Interviewer: The target is the quinol monooxygenase YgiN from Eubacteriales.

Target sequence: MIKVVAHNFVRDGCLSEFLAVVKTLVEETNSLDPGCLSYAMYQDLSDPLRVTCIEEWASEETMNSHLKSAHFRKSVEDLLPYCAKPTEASLYKKLF

Starting nanobody, numbered sequentially: EVQLVESGGGLVQAGGSLRLSCVASGITSSPFIWAWYRQPPGNERDWVATIIGETPLYADSVKGRFTVSRDNAKNTLYLQMNSLEPEDTATYYCWDGQHSIWGQGTLVTVSS

Designer: All structures and outcomes here are computed predictions, untested by experiment.

Interviewer: The first step is G97K, in the nanobody's CDR3. What does it do?

Designer: Gly97 makes a backbone-to-backbone hydrogen bond with Ala89, in a target strand. With lysine, the modelled interface deteriorates sharply, and no reliable binding arrangement emerges. Such close backbone pairing may leave little room for a side chain.

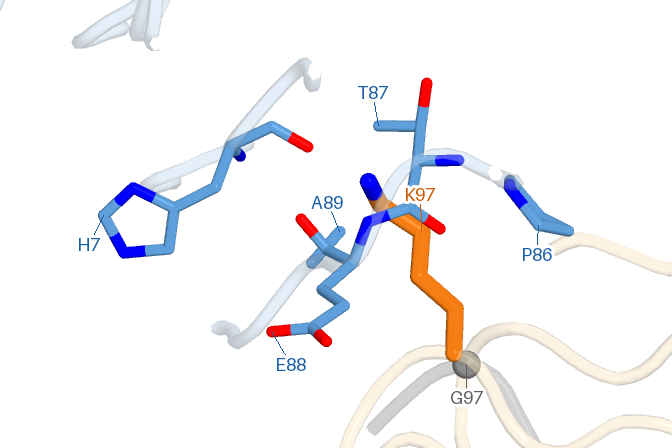
G97K overlaid on the earlier pose near target Glu88 and Ala89, with the old side chain gray, the new one orange and target residues blue. In every panel, a dashed line is a polar contact in that particular model; the text follows the consensus of the predictions, so the two can differ.

Interviewer: What about I33F/G97R?

Designer: Ile33, in CDR1, rests against target Ala89, Gly97's bonding partner. The predicted effect is strongly negative, and the nanobody cannot be placed with confidence. Both changes add bulk at one spot, so either could be responsible.

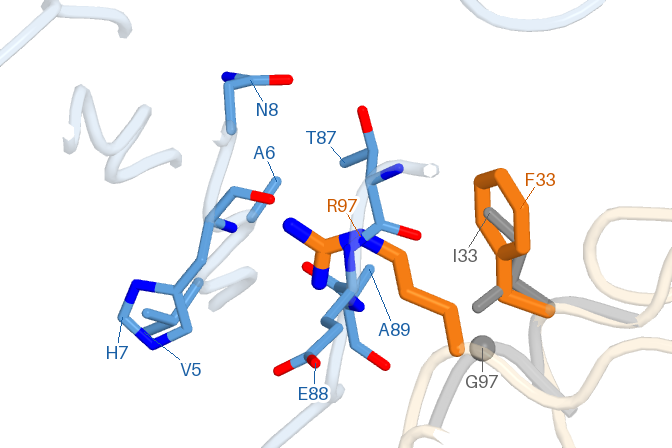
I33F/G97R overlaid on the earlier pose near target His7, Glu88 and Ala89.

Interviewer: And S100N, also in CDR3?

Designer: Ser100 lies against target Glu88 and hydrogen-bonds to it. The interface deteriorates badly in the model, leaving no dependable pose. Asparagine can also donate hydrogen bonds, but its amide may not suit the local geometry.

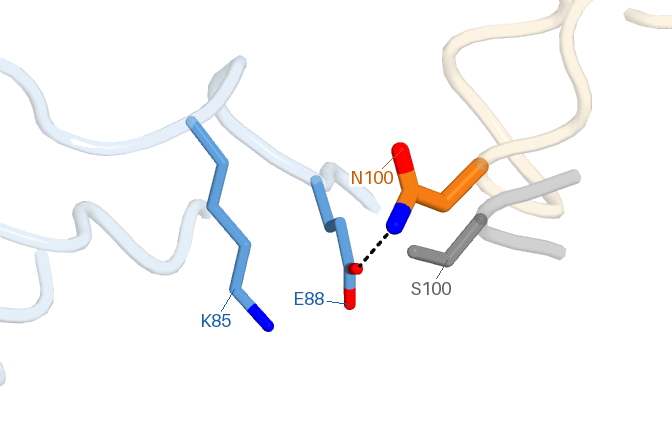
S100N beside target Lys85 and Glu88.

Interviewer: How does L57W fare in CDR2?

Designer: Leu57 packs against Arg73, on a target helix. Tryptophan has a large negative predicted effect, with no convincing complex. Its rigid double ring may be too much to fit beside that helix.

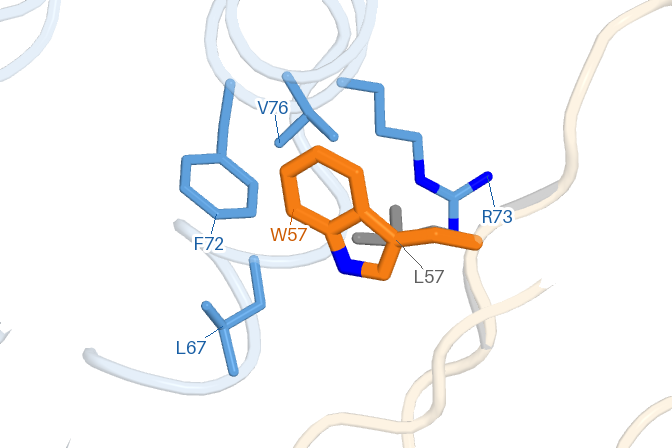
L57W overlaid on the earlier pose near target Phe72, Arg73 and Val76.

Interviewer: What happens with Y58N/S100L?

Designer: Tyr58, in CDR2, only grazes target Glu77, while Ser100 bonds to target Glu88. The modelled interface gets far worse, and the placement becomes uncertain. Losing an aromatic ring or putting a branched hydrophobe beside the glutamate might explain it, but the two effects cannot be separated.

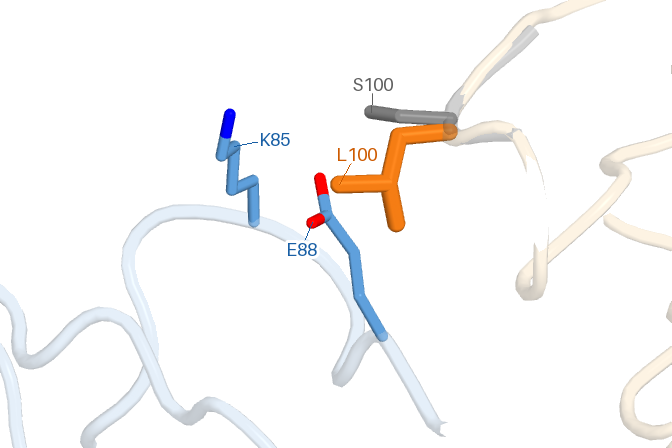
S100L overlaid on the earlier pose near target Lys85 and Glu88.

Interviewer: And G97R by itself?

Designer: This again replaces the glycine paired with target Ala89. The predicted effect is heavily negative, with no trustworthy pose. Arginine thus does the damage without I33F, presumably by crowding the strand.

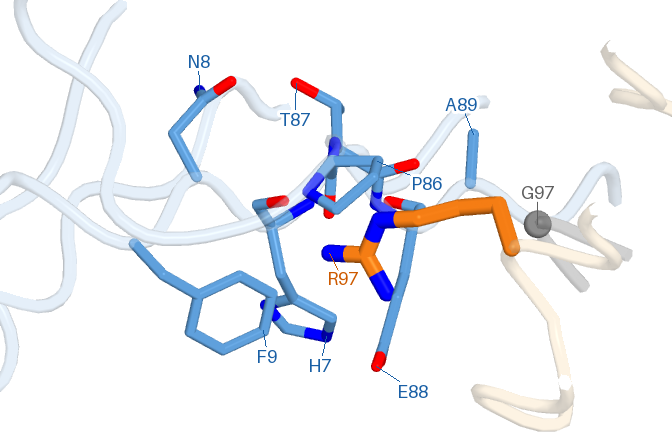
G97R overlaid on the earlier pose near target His7, Glu88 and Ala89.

Interviewer: What does I33P do?

Designer: It replaces the isoleucine lying on target Ala89, and the modelled interface deteriorates. Pro33 finds no steady partner, and the nanobody shifts. Its Pro31 reaches target Leu67, and Ile52 trades Leu67 for target Arg73 and Val76. Phe32 loses target Met63, and Trp47 loses Val76. Proline's constrained backbone may reshape CDR1.

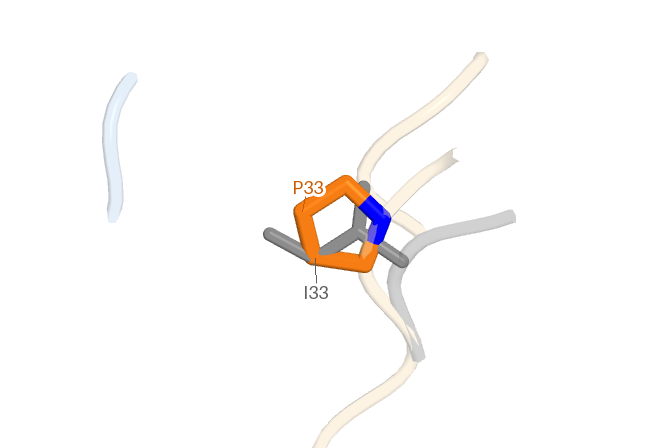
I33P, with the old binder overlaid on the new pose.

Interviewer: How about Y58L/S100M?

Designer: These replace the tyrosine brushing target Glu77 and the serine bonded to target Glu88. The predicted effect is very negative, and no credible arrangement appears. Both lose a hydroxyl and change shape, so the cause is unresolved.

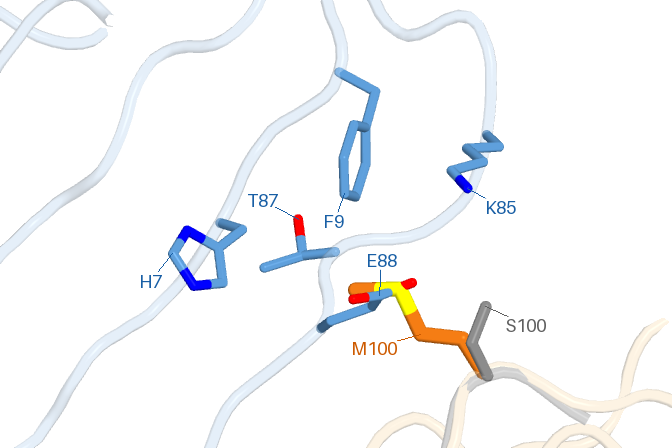
S100M overlaid on the earlier pose near target Lys85, Thr87 and Glu88.

Interviewer: And S100D?

Designer: Aspartate takes the place of the serine bonded to target Glu88. The modelled interface deteriorates severely, with no reliable pose. Repulsion between the two carboxylates is plausible, though neutral asparagine also fares badly, so their shared shape may matter too.

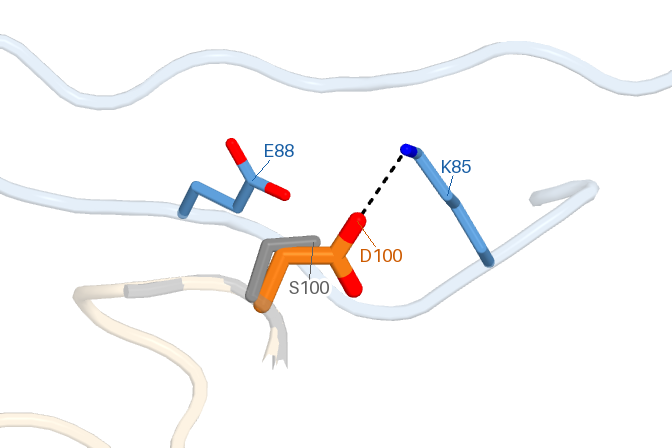
S100D beside target Lys85 and Glu88.

Interviewer: What comes of G97H?

Designer: Histidine replaces the glycine bonded to target Ala89's backbone, and the predicted effect is steeply negative. The docking is again uncertain. Since histidine is mostly uncharged, bulk or lost backbone flexibility seems a better common explanation here than charge.

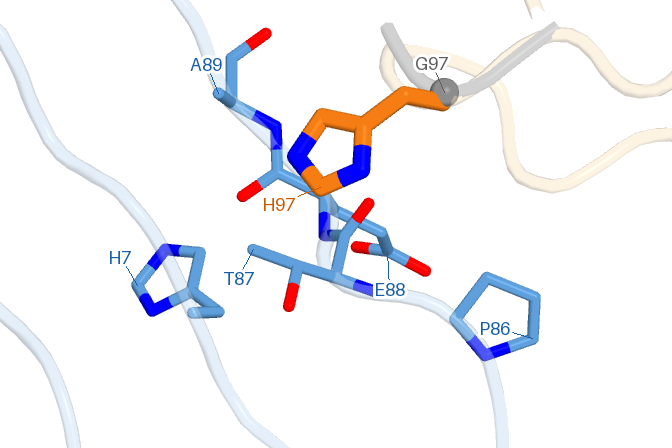
G97H overlaid on the earlier pose near target His7, Glu88 and Ala89.

Interviewer: What about Y58F alone?

Designer: Tyr58 has only its faint contact with target Glu77. The predicted effect is neutral, so the starting sequence remains the working design. Phe58 brushes Glu77 just as lightly, suggesting the hydroxyl is dispensable. Elsewhere, Phe32 gains target Ala89, and Leu57 takes over target Val76 from Trp47.

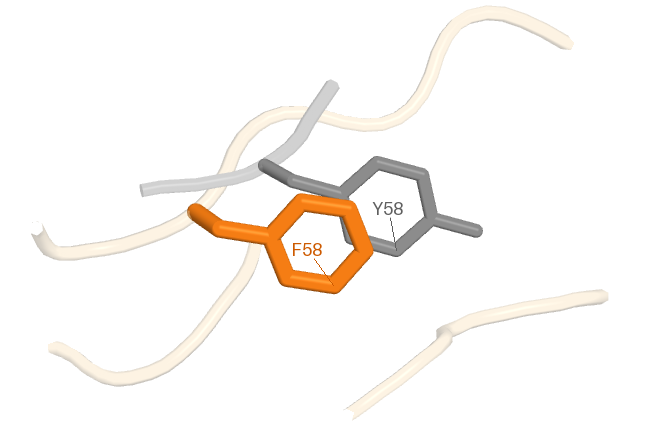
Y58F in the nanobody's CDR2.

Interviewer: And S100A?

Designer: This removes the hydroxyl that bonds to target Glu88. The modelled interface improves, and this becomes the working design. Ala100 still lies against Glu88, so a compact contact seems sufficient, perhaps because an exposed hydrogen bond gains little over bonding to water. The contacts of Phe32, Leu57 and Trp47 shift as they do with Y58F, so those shifts alone don't explain the gain.

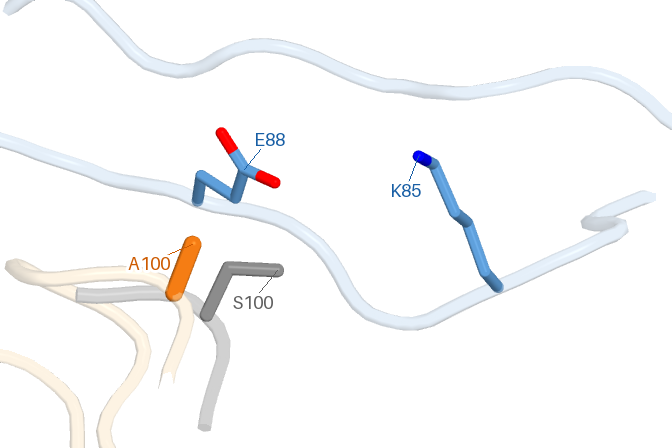
S100A beside target Lys85 and Glu88.

Interviewer: What does W95E do to that design?

Designer: Trp95, in CDR3, covers target Pro86 and Glu88. The predicted effect is strongly negative. The nanobody docks differently, with Glu95 forming a salt bridge to target Arg73. The original site probably needs the broad ring and disfavors another acid beside Glu88.

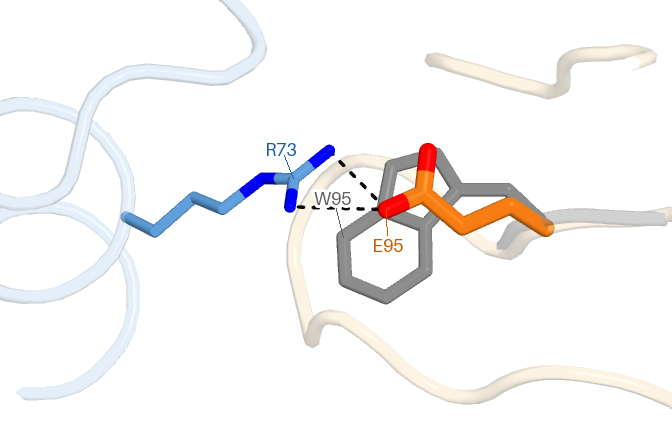
W95E near target Arg73, with the old binder overlaid on the new pose.

Interviewer: And I52V, in CDR2?

Designer: Ile52 sits against target Leu67 and Phe72. With valine, the modelled interface deteriorates. The nanobody adopts another pose, where Val52 meets target Val76 and Leu80. Being one carbon shorter may keep it from filling the original hydrophobic patch.

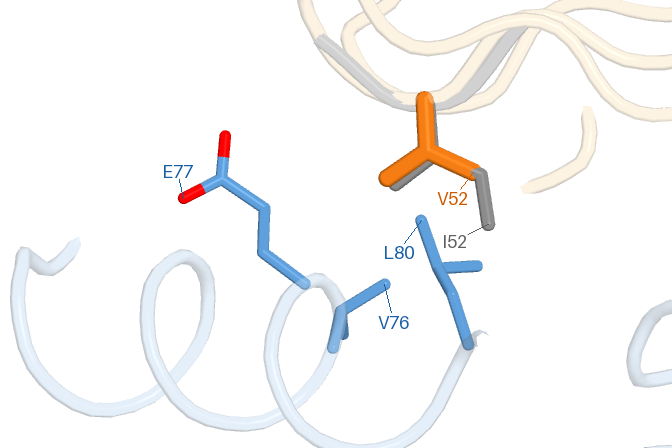
I52V near target Val76, Glu77 and Leu80, with the old binder overlaid on the new pose.

Interviewer: How does F32V fare in CDR1?

Designer: Phe32 spans target Met63, Ala89 and Leu91. The predicted effect is large and negative. The pose slides, putting Val32 against target Asn64, Leu67 and Lys68. Ile33 loses Ala89, and Thr55 loses Leu67 and Lys68, while Ile52 and Leu57 pick up target Val76 and Glu77, respectively. Valine is probably too small to bridge helix and strand.

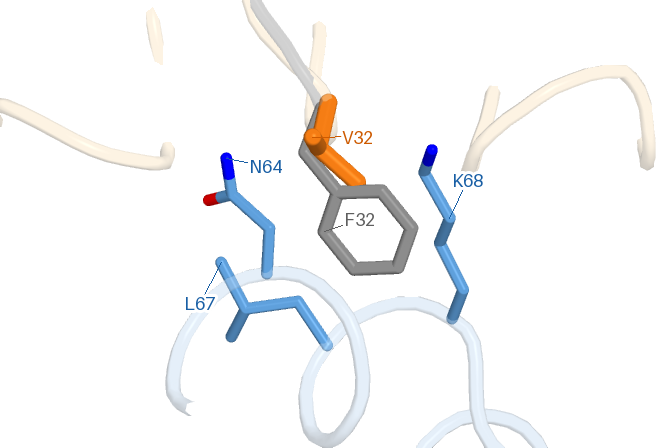
F32V near target Asn64, Leu67 and Lys68, with the old binder overlaid on the new pose.

Interviewer: What about P56V?

Designer: Pro56, in CDR2, has only marginal contact with target Arg73 in the working design. The predicted effect is positive, and the change is kept alongside S100A. Val56 hardly touches Arg73 either, but nearby Glu54 gains a salt bridge with target Lys68, and Thr55 bonds to the backbone of target Leu67. Phe32 and Ile33 both lose target Ala89. Removing the proline ring may let CDR2 settle better against the helix.

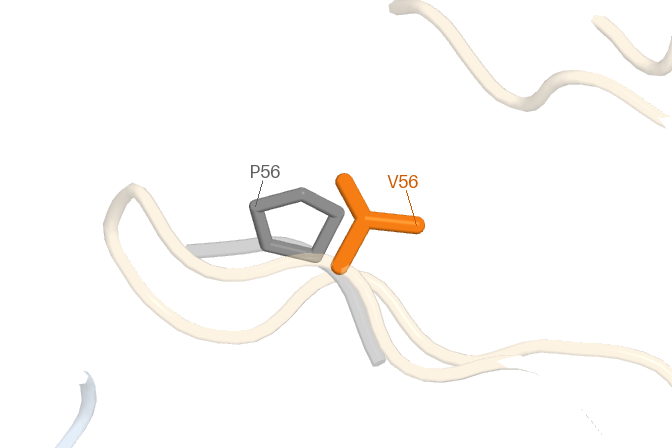
P56V in the nanobody's CDR2.

Interviewer: And W95I/G97N?

Designer: Trp95 lies over target Pro86 and Glu88, and Gly97 pairs with target Ala89. The modelled interface deteriorates greatly. In a different pose, Ile95 has no stable contact and Asn97 bonds to the backbone of target Thr87. Both positions have proved sensitive, so either change could be the cause.

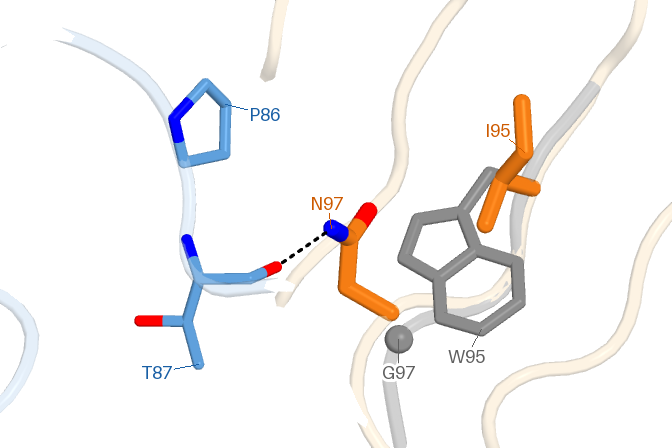
W95I/G97N near target Pro86 and Thr87, with the old binder overlaid on the new pose.

Interviewer: What happens with L57F/A100R?

Designer: Leu57 contacts target Arg73 and Val76, and Ala100 contacts target Glu88. The modelled interface holds about level, so neither change is kept. Phe57 adds target Phe72, and Arg100 lies against Glu88 without a salt bridge. Phe32 regains target Ala89, and Ile33 reaches target Thr87. The two effects could offset each other, but size alone evidently doesn't govern position 100, where arginine's flexibility and opposite charge may help.

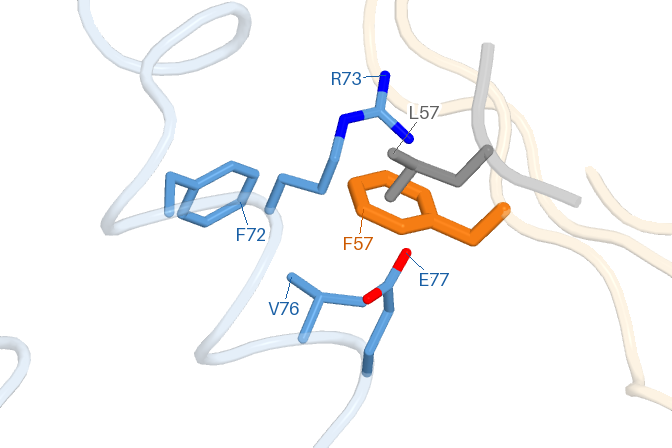
L57F beside target Phe72, Arg73, Val76 and Glu77.

Interviewer: And G53R/T55S, both in CDR2?

Designer: Gly53 skims target Asn64 and Leu67, while Thr55 rests on Leu67 and bonds to its backbone. The predicted effect is positive, and both changes join the working design. Arg53 forms a salt bridge with target Glu60 and lies along Leu67. Ser55 keeps threonine's contacts and adds a hydrogen bond to target Arg73. Phe32 recovers target Ala89 and Leu57 gains target Glu77, though Glu54 loses its bridge to target Lys68. The new polar contacts plausibly help, but neither change can be credited alone.

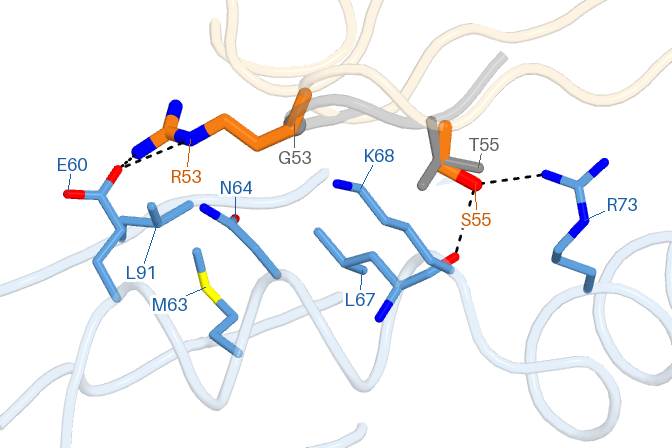
G53R/T55S near target Glu60, Asn64, Leu67 and Arg73.

Interviewer: Which design comes out best overall?

Designer: The one carrying G53R/T55S/P56V/S100A. Its modelled interface is confidently predicted and far better than the starting one.

Final sequence: EVQLVESGGGLVQAGGSLRLSCVASGITSSPFIWAWYRQPPGNERDWVATIIRESVLYADSVKGRFTVSRDNAKNTLYLQMNSLEPEDTATYYCWDGQHAIWGQGTLVTVSS

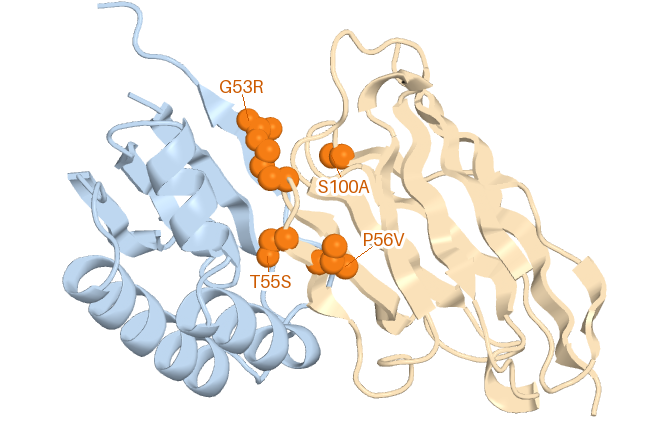
The final complex, with the target pale blue, the binder pale orange and side chains that differ from the start as orange spheres.

Interviewer: What does this target want from a binder?

Designer: The predictions favor hydrophobic coverage of both helix and strand. That means a large ring at nanobody position 32, spanning target Met63, Leu67, Ala89 and Leu91, and isoleucine at 52 against target Leu67 and Phe72. They also favor tryptophan at 95 over target Pro86 and Glu88, and glycine at 97 for backbone pairing with Ala89. Framework Tyr37 and Trp102 flank Pro86, Trp47 covers target Leu80, and Lys63 pairs with target Glu77.

In CDR2, they favor valine over proline at 56, leucine or possibly phenylalanine at 57, and Arg53 together with Ser55, reaching target Glu60 and Arg73. Alanine does best at 100. They disfavor shrinking 32 or 52, replacing Trp95 or Gly97, and placing proline at 33, tryptophan at 57, or asparagine or aspartate at 100.